The target is a biotin-dependent carboxyltransferase family protein from Alphaproteobacteria.

Target sequence: MSLEILTAGPMLTVQDAGRFGLRHMGVSPAGPIDRAAMALANALVGNAPGAAALEFAGPAGSFRCDRPLRFAVAGADCPIRIDKRVVLAGESHRLNPGETLTVGVPEGTVWAYLAFSGAIATPEVLGSRATHLRSGLGGPEGRALAAGDRLPLGPD

Starting minibinder: DVLARLFEALAEVFGFSREEVEELLAILYSPSSTEEKARRFRRRFRELAREYKADPSSWVVRQLSSPRYVRRLMRANREYLRENR

Co-folded model of the target and the binder:
Amino acid sequence: MSLEILTAGPMLTVQDAGRFGLRHMGVSPAGPIDRAAMALANALVGNAPGAAALEFAGPAGSFRCDRPLRFAVAGADCPIRIDKRVVLAGESHRLNPGETLTVGVPEGTVWAYLAFSGAIATPEVLGSRATHLRSGLGGPEGRALAAGDRLPLGPD
Amino acid sequence: DVLARLFEALAEVFGFSREEVEELLAILYSPSSTEEKARRFRRRFRELAREYKADPSSWVVRQLSSPRYVRRLMRANREYLRENR
């Protein structure tokens, strides 16, 4: 099961609960700016609260999946469409293969979170999947996501 | 279920005690009307959020302080459980 990134905003990253216990070695824990928002997004799709999800500022982008799954956006109200159908933040929705999810700019706050059922399953680095851009840790290849990326998803 | 996952998150993020999380769950699973449950949940959640110094302007705190959103969340959880039995 994988998630395809069709378009990506400039600040779209994979985050999970973070890397703890390594600050004495100069390793930032990373993880979400708004932990409650990521936890709610995960809860809405049946994931553990610290499971890996997408953090974004500015538009998140557009996405497709290769199996039916659920997704949720939390942390802000955002323009959200499945093809031409508008849906709301703070709820879970089904996304089927062949449909395109588009998530726009968070309204009224900077950061928001997009979770997918099964959770993002990119490789762990030092015990976490969280992206820390300055250090080049986590994510795919330690970077923000880009168009054409494919992310593994865990089982539902 | 959605509610169980949410309360795992509340304990972890806000530092709520297990007893406080169980109190919030007990409100939502009580036999009262959905409207009464949502108002009681809002009141207790706001007390805890203040006690634990959660940011009142955060989107999550605002949603969980909204009886309308809490009613939607309870409804969504029931629908989820019916679909996934």

Every structure and binding outcome here is a computed prediction, untested by experiment.

## Trial 1: Positions 59 and 73

We begin with two edits to the binder, tryptophan 59 to isoleucine and leucine 73 to methionine. Predicted binding is greatly reduced against the starting design, our baseline.

In the baseline, Trp59 on helix 4 lays its broad indole ring against the target's Ala74, Gly75, Ala76 and Gly90, and hydrogen bonds to its Asp77. Leu73, on helix 5, only grazes target Leu44. The edited binder cannot be placed reliably, so we have no new contacts to read. Losing the ring is the likelier cause, though this trial cannot separate the edits. We keep neither.

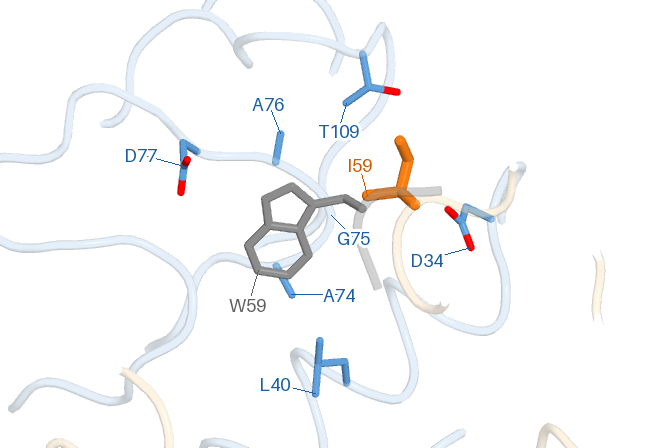
Tryptophan 59 to isoleucine, with the old side chain in gray, the new one in orange and target residues, including Ala74 through Asp77, in blue. Dashes in these pictures mark polar contacts in a single prediction; a bond that most other predictions lack is treated as absent in the text.

## Trial 2: Position 72

Next comes arginine 72 to asparagine, on helix 5, and predicted binding is essentially unchanged. The arginine rests against target Glu91 and forms a salt bridge with it, while the shorter, neutral asparagine makes no lasting contact. That charge pair seems to add little, as is common where water competes for the charges. The baseline stays.

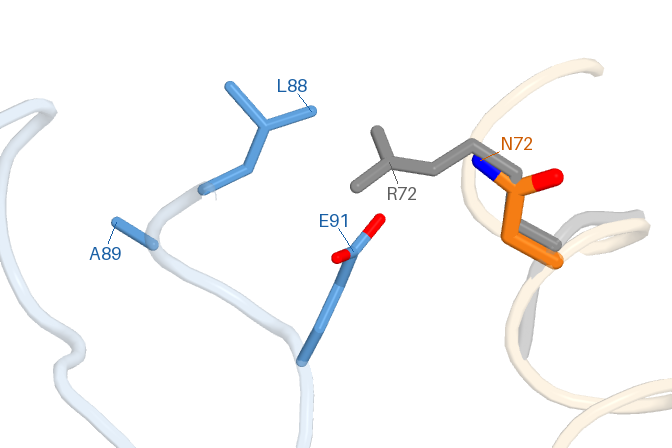
Arginine 72 to asparagine, near target Leu88, Ala89 and Glu91.

## Trial 3: Position 12

Over on helix 1, glutamate 12 to serine leaves predicted binding about the same. The glutamate only brushes target Pro49, and serine has no consistent partner, so there is probably little here to lose. We retain Glu12.

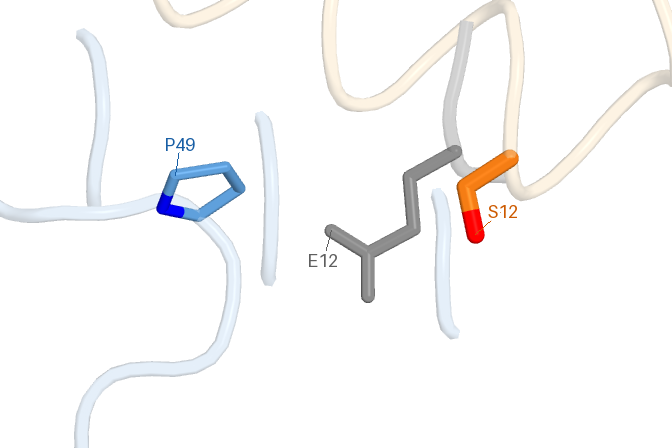
Glutamate 12 to serine, beside target Pro49.

## Trial 4: Position 59

Now take tryptophan 59 to phenylalanine on its own. Predicted binding is sharply reduced.

Phenylalanine still meets target Ala74, Gly75 and Ala76, and it picks up Leu40, but the Gly90 contact and the hydrogen bond to Asp77 disappear. Alanines and glycines leave the target's backbone exposed to a flat ring, and the larger indole plausibly covers that surface better. It also carries a hydrogen bond donor that phenylalanine lacks. Being aromatic is apparently not enough, and Trp59 stays.

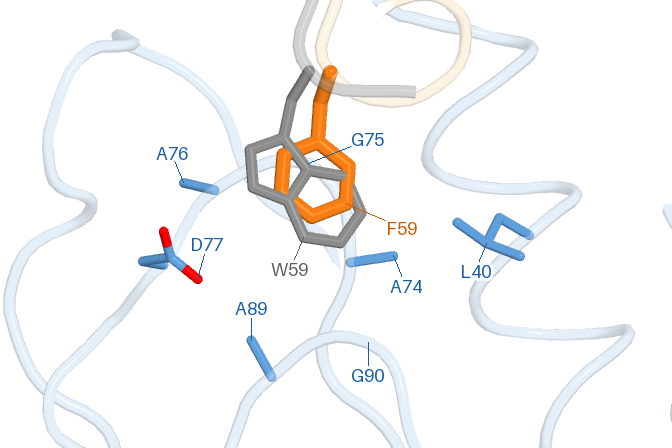
Tryptophan 59 to phenylalanine, among target Leu40, Ala74 through Asp77, and Gly90.

## Trial 5: Positions 59 and 60

With tryptophan 59 to tyrosine and valine 60 to methionine, we see a large reduction in predicted binding.

Tyrosine touches the same target residues as phenylalanine, and its hydroxyl does not recover the bond to Asp77. Next door, the binder's Val60 nestles against Ala36, Ala37 and Leu40 on a target helix, whereas the longer methionine holds only Ala36. Binder Arg5 gains a contact with target Ala48, which evidently does not compensate. Either edit could contribute, and both are dropped.

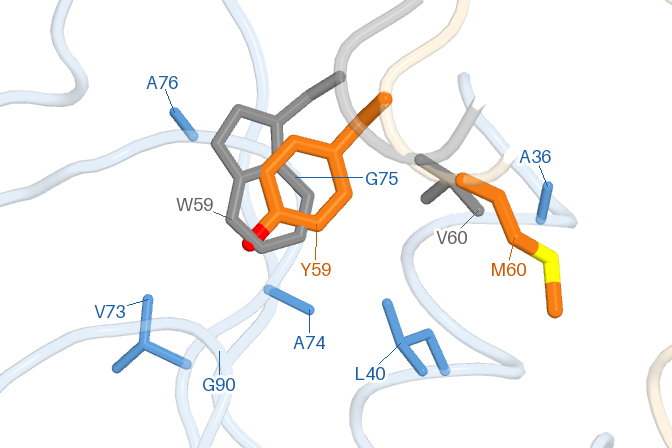
Tryptophan 59 to tyrosine and valine 60 to methionine, with target Ala36, Leu40, Val73 through Ala76, and Gly90.

## Trial 6: Positions 59 and 72

This trial pairs tryptophan 59 to glutamine with arginine 72 to isoleucine. Predicted binding is strongly reduced.

No dependable docked arrangement emerges to compare with the old ring contacts and the salt bridge to target Glu91. Glutamine can donate a hydrogen bond but offers no broad ring. Since the binder tolerates asparagine at 72, suspicion falls mainly on position 59, although isoleucine at 72 is untested alone. The baseline stands.

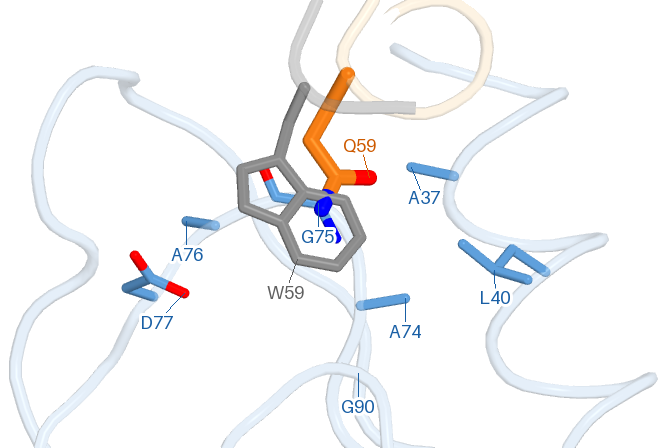
Tryptophan 59 to glutamine, facing target Leu40, Ala74 through Asp77, and Gly90.

## Trial 7: Position 83

Glutamate 83 to proline makes no appreciable difference to predicted binding. The glutamate only skims target Arg70, and proline makes no persistent contact. Proline usually disrupts a helix, but this close to the end of helix 5 there may be little to disturb. We keep the glutamate.

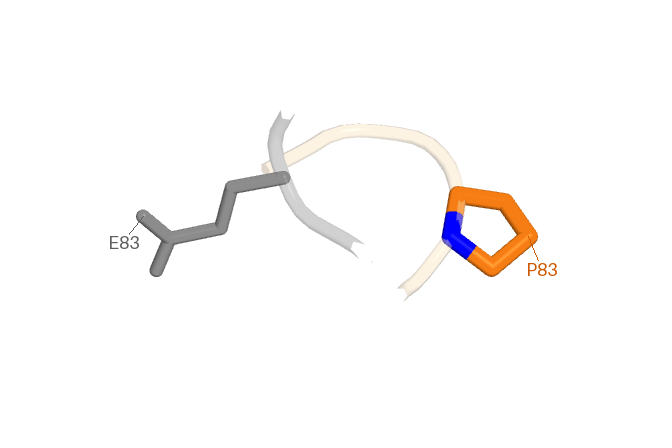
Glutamate 83 to proline, with the old binder overlaid on the new pose and no target residue near enough to draw.

## Trial 8: Position 60

What about valine 60 to serine? Predicted binding is reduced. Valine fits against target Ala36, Ala37 and Leu40, while the smaller, polar serine hardly reaches them. Because this edit comes alone, we can reasonably infer that the patch favors nonpolar bulk at position 60. Val60 remains.

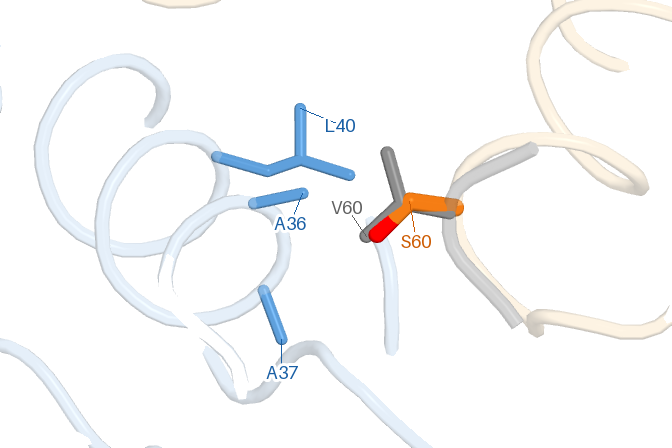
Valine 60 to serine, against target Ala36, Ala37 and Leu40.

## Trial 9: Positions 5 and 6

Back on helix 1, we have arginine 5 to histidine and leucine 6 to tryptophan. Together they greatly reduce predicted binding.

Arg5 lies along target Ala43, Gly46 and Asn47 and hydrogen bonds to the Gly46 backbone. The shorter histidine loses that bond and the Asn47 contact. Tryptophan at 6 presses against target Leu40 and Ala43, which leucine only grazes, so added contact is no guarantee of a gain. The lost bond or crowding by the big ring could be responsible, and neither edit goes forward.

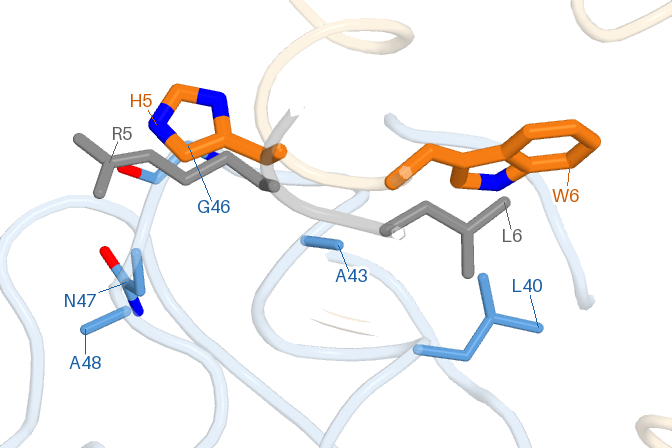
Arginine 5 to histidine and leucine 6 to tryptophan, near target Leu40, Ala43, Gly46 and Asn47.

## Trial 10: Position 76

On the binder's helix 5, the edit is alanine 76 to glutamine. Predicted binding is improved.

Alanine has no regular contact with the target. Glutamine reaches across, lies against target Glu91 and hydrogen bonds to Ser92, including its backbone. Binder Trp59 loses its contact with target Gly90, but the new polar interactions appear to outweigh that. The design with Gln76 becomes our baseline.

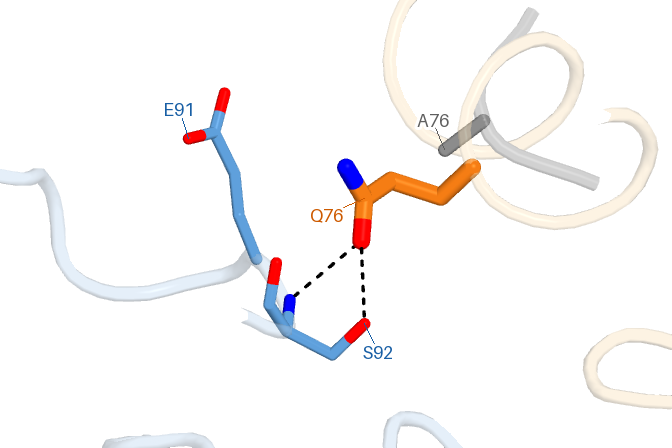
Alanine 76 to glutamine, beside target Glu91 and Ser92.

## Trial 11: Position 83

After glutamate 83 to aspartate, predicted binding is effectively unchanged. In the current baseline, Glu83 forms a salt bridge with target Arg70, and aspartate preserves it. The shorter side chain carries the same charge and seems to serve equally well. Glu83 stays.

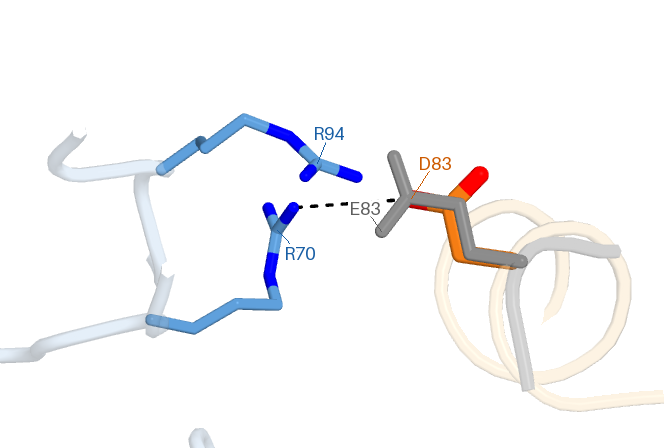
Glutamate 83 to aspartate, with target Arg70 and Arg94.

## Trial 12: Positions 2 and 9

Two edits arrive together on helix 1, valine 2 to isoleucine and alanine 9 to isoleucine, and they improve predicted binding.

Ile2 sits against target Leu44, just as valine does. Ile9 keeps alanine's contacts with target Ala39 and Pro49 and extends to Leu40. Elsewhere, binder Arg5 trades its packing against target Gly46 for a hydrogen bond to the Asn47 backbone, and Trp59 regains target Gly90. Fuller hydrophobic packing at position 9 is an attractive explanation, but we cannot credit either edit alone. Both enter the baseline.

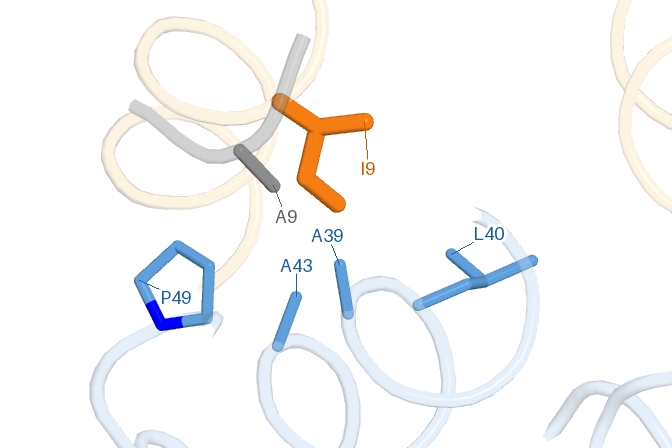
Alanine 9 to isoleucine, among target Ala39, Leu40, Ala43 and Pro49.

## Trial 13: Positions 60 and 69

Now consider valine 60 to leucine with tyrosine 69 to phenylalanine. Predicted binding is reduced by a wide margin.

Although larger than valine, leucine loses target Ala37 and only brushes Ala36 and Leu40, which suggests that shape matters here. On helix 5, phenylalanine still touches target Gly90 but lacks the hydroxyl to hydrogen bond with its backbone. Trp59 gains target Leu40, yet helix 1 loosens: Arg5 loses its bond to target Gly46, Ile9 leaves target Pro49, and Val13 leaves target Arg35. We cannot divide the blame, and both edits are discarded.

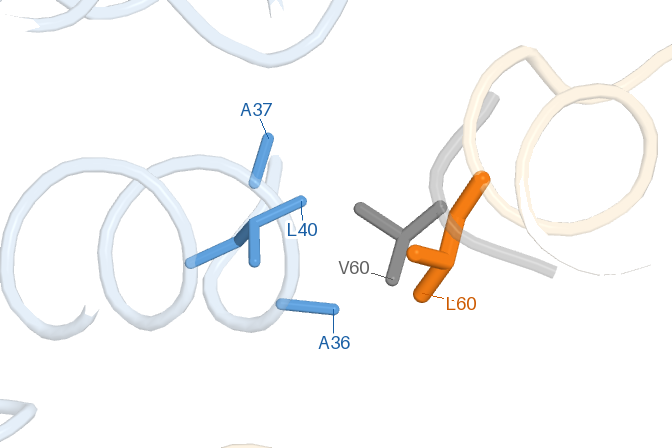
Valine 60 to leucine, facing target Ala36, Ala37 and Leu40.

## Trial 14: Position 71

Arginine 71 to glutamine, on helix 5, leaves predicted binding about where it is. Neither side chain engages the target consistently, which probably explains why removing the charge matters so little. The baseline keeps Arg71.

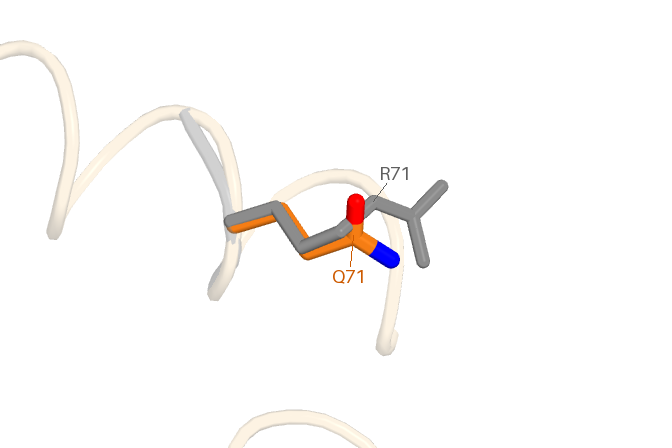
Arginine 71 to glutamine, with no target residue close enough to show.

## Trial 15: Position 13

With valine 13 to leucine, on helix 1, predicted binding is practically unchanged. Both side chains lean on target Arg35 and Ala36, so the extra carbon finds no new partner. Binder Ile9 slips away from target Pro49 at no evident net cost. We stay with Val13.

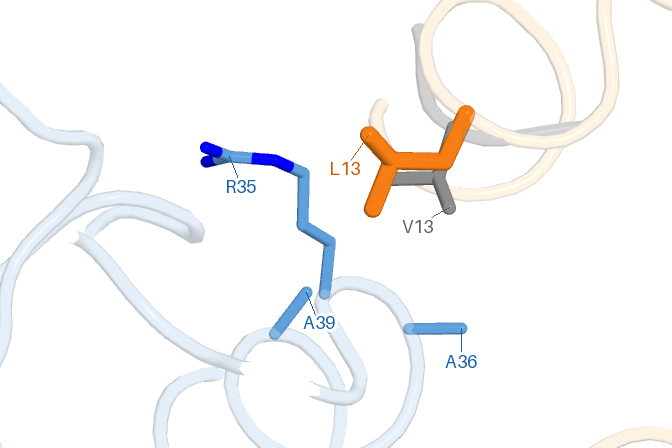
Valine 13 to leucine, next to target Arg35, Ala36 and Ala39.

## What this target wants

The best design carries alanine 76 to glutamine, valine 2 to isoleucine and alanine 9 to isoleucine. Its predicted binding is greatly improved over the start, and its interface is modelled with confidence.

Final sequence: DILARLFEILAEVFGFSREEVEELLAILYSPSSTEEKARRFRRRFRELAREYKADPSSWVVRQLSSPRYVRRLMRQNREYLRENR

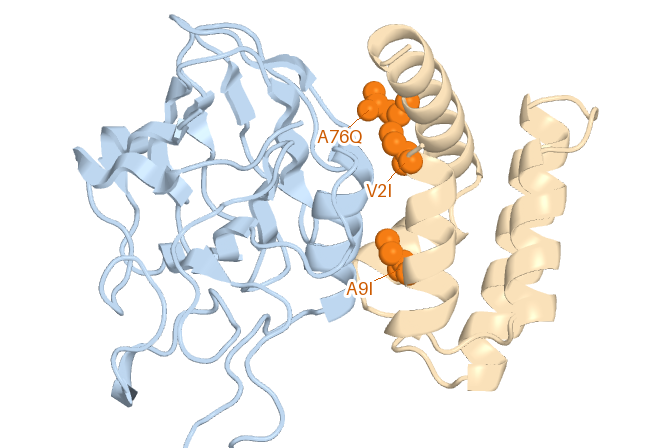
The whole final complex, with the target in pale blue, the binder in pale orange and side chains that differ from the start as orange spheres.

On helix 4, the predictions favor tryptophan at 59, spread over the target's alanines and glycines. Its hydrogen bond to target Asp77 is absent from the final model, so the ring's breadth may matter more. Beside it, they favor a compact, branched valine at 60 against target Ala36, Ala37 and Leu40.

On helix 1, they favor the isoleucine pair at 2 and 9 on the target's nonpolar surface, with a long Arg5 reaching the backbone of target Gly46 and Asn47. On helix 5, they favor Gln76 hydrogen bonding to target Ser92, and the best design retains Tyr69's bond to target Gly90. The evidence for Arg5 and Tyr69 comes only from paired edits.

Binder positions 12, 13, 71, 72 and 83 tolerate the single edits tried, even one that removes a salt bridge. What the predictions warn against is replacing Trp59, making position 60 small and polar, and, less certainly, putting a longer side chain at 60 or a bulky ring at 6.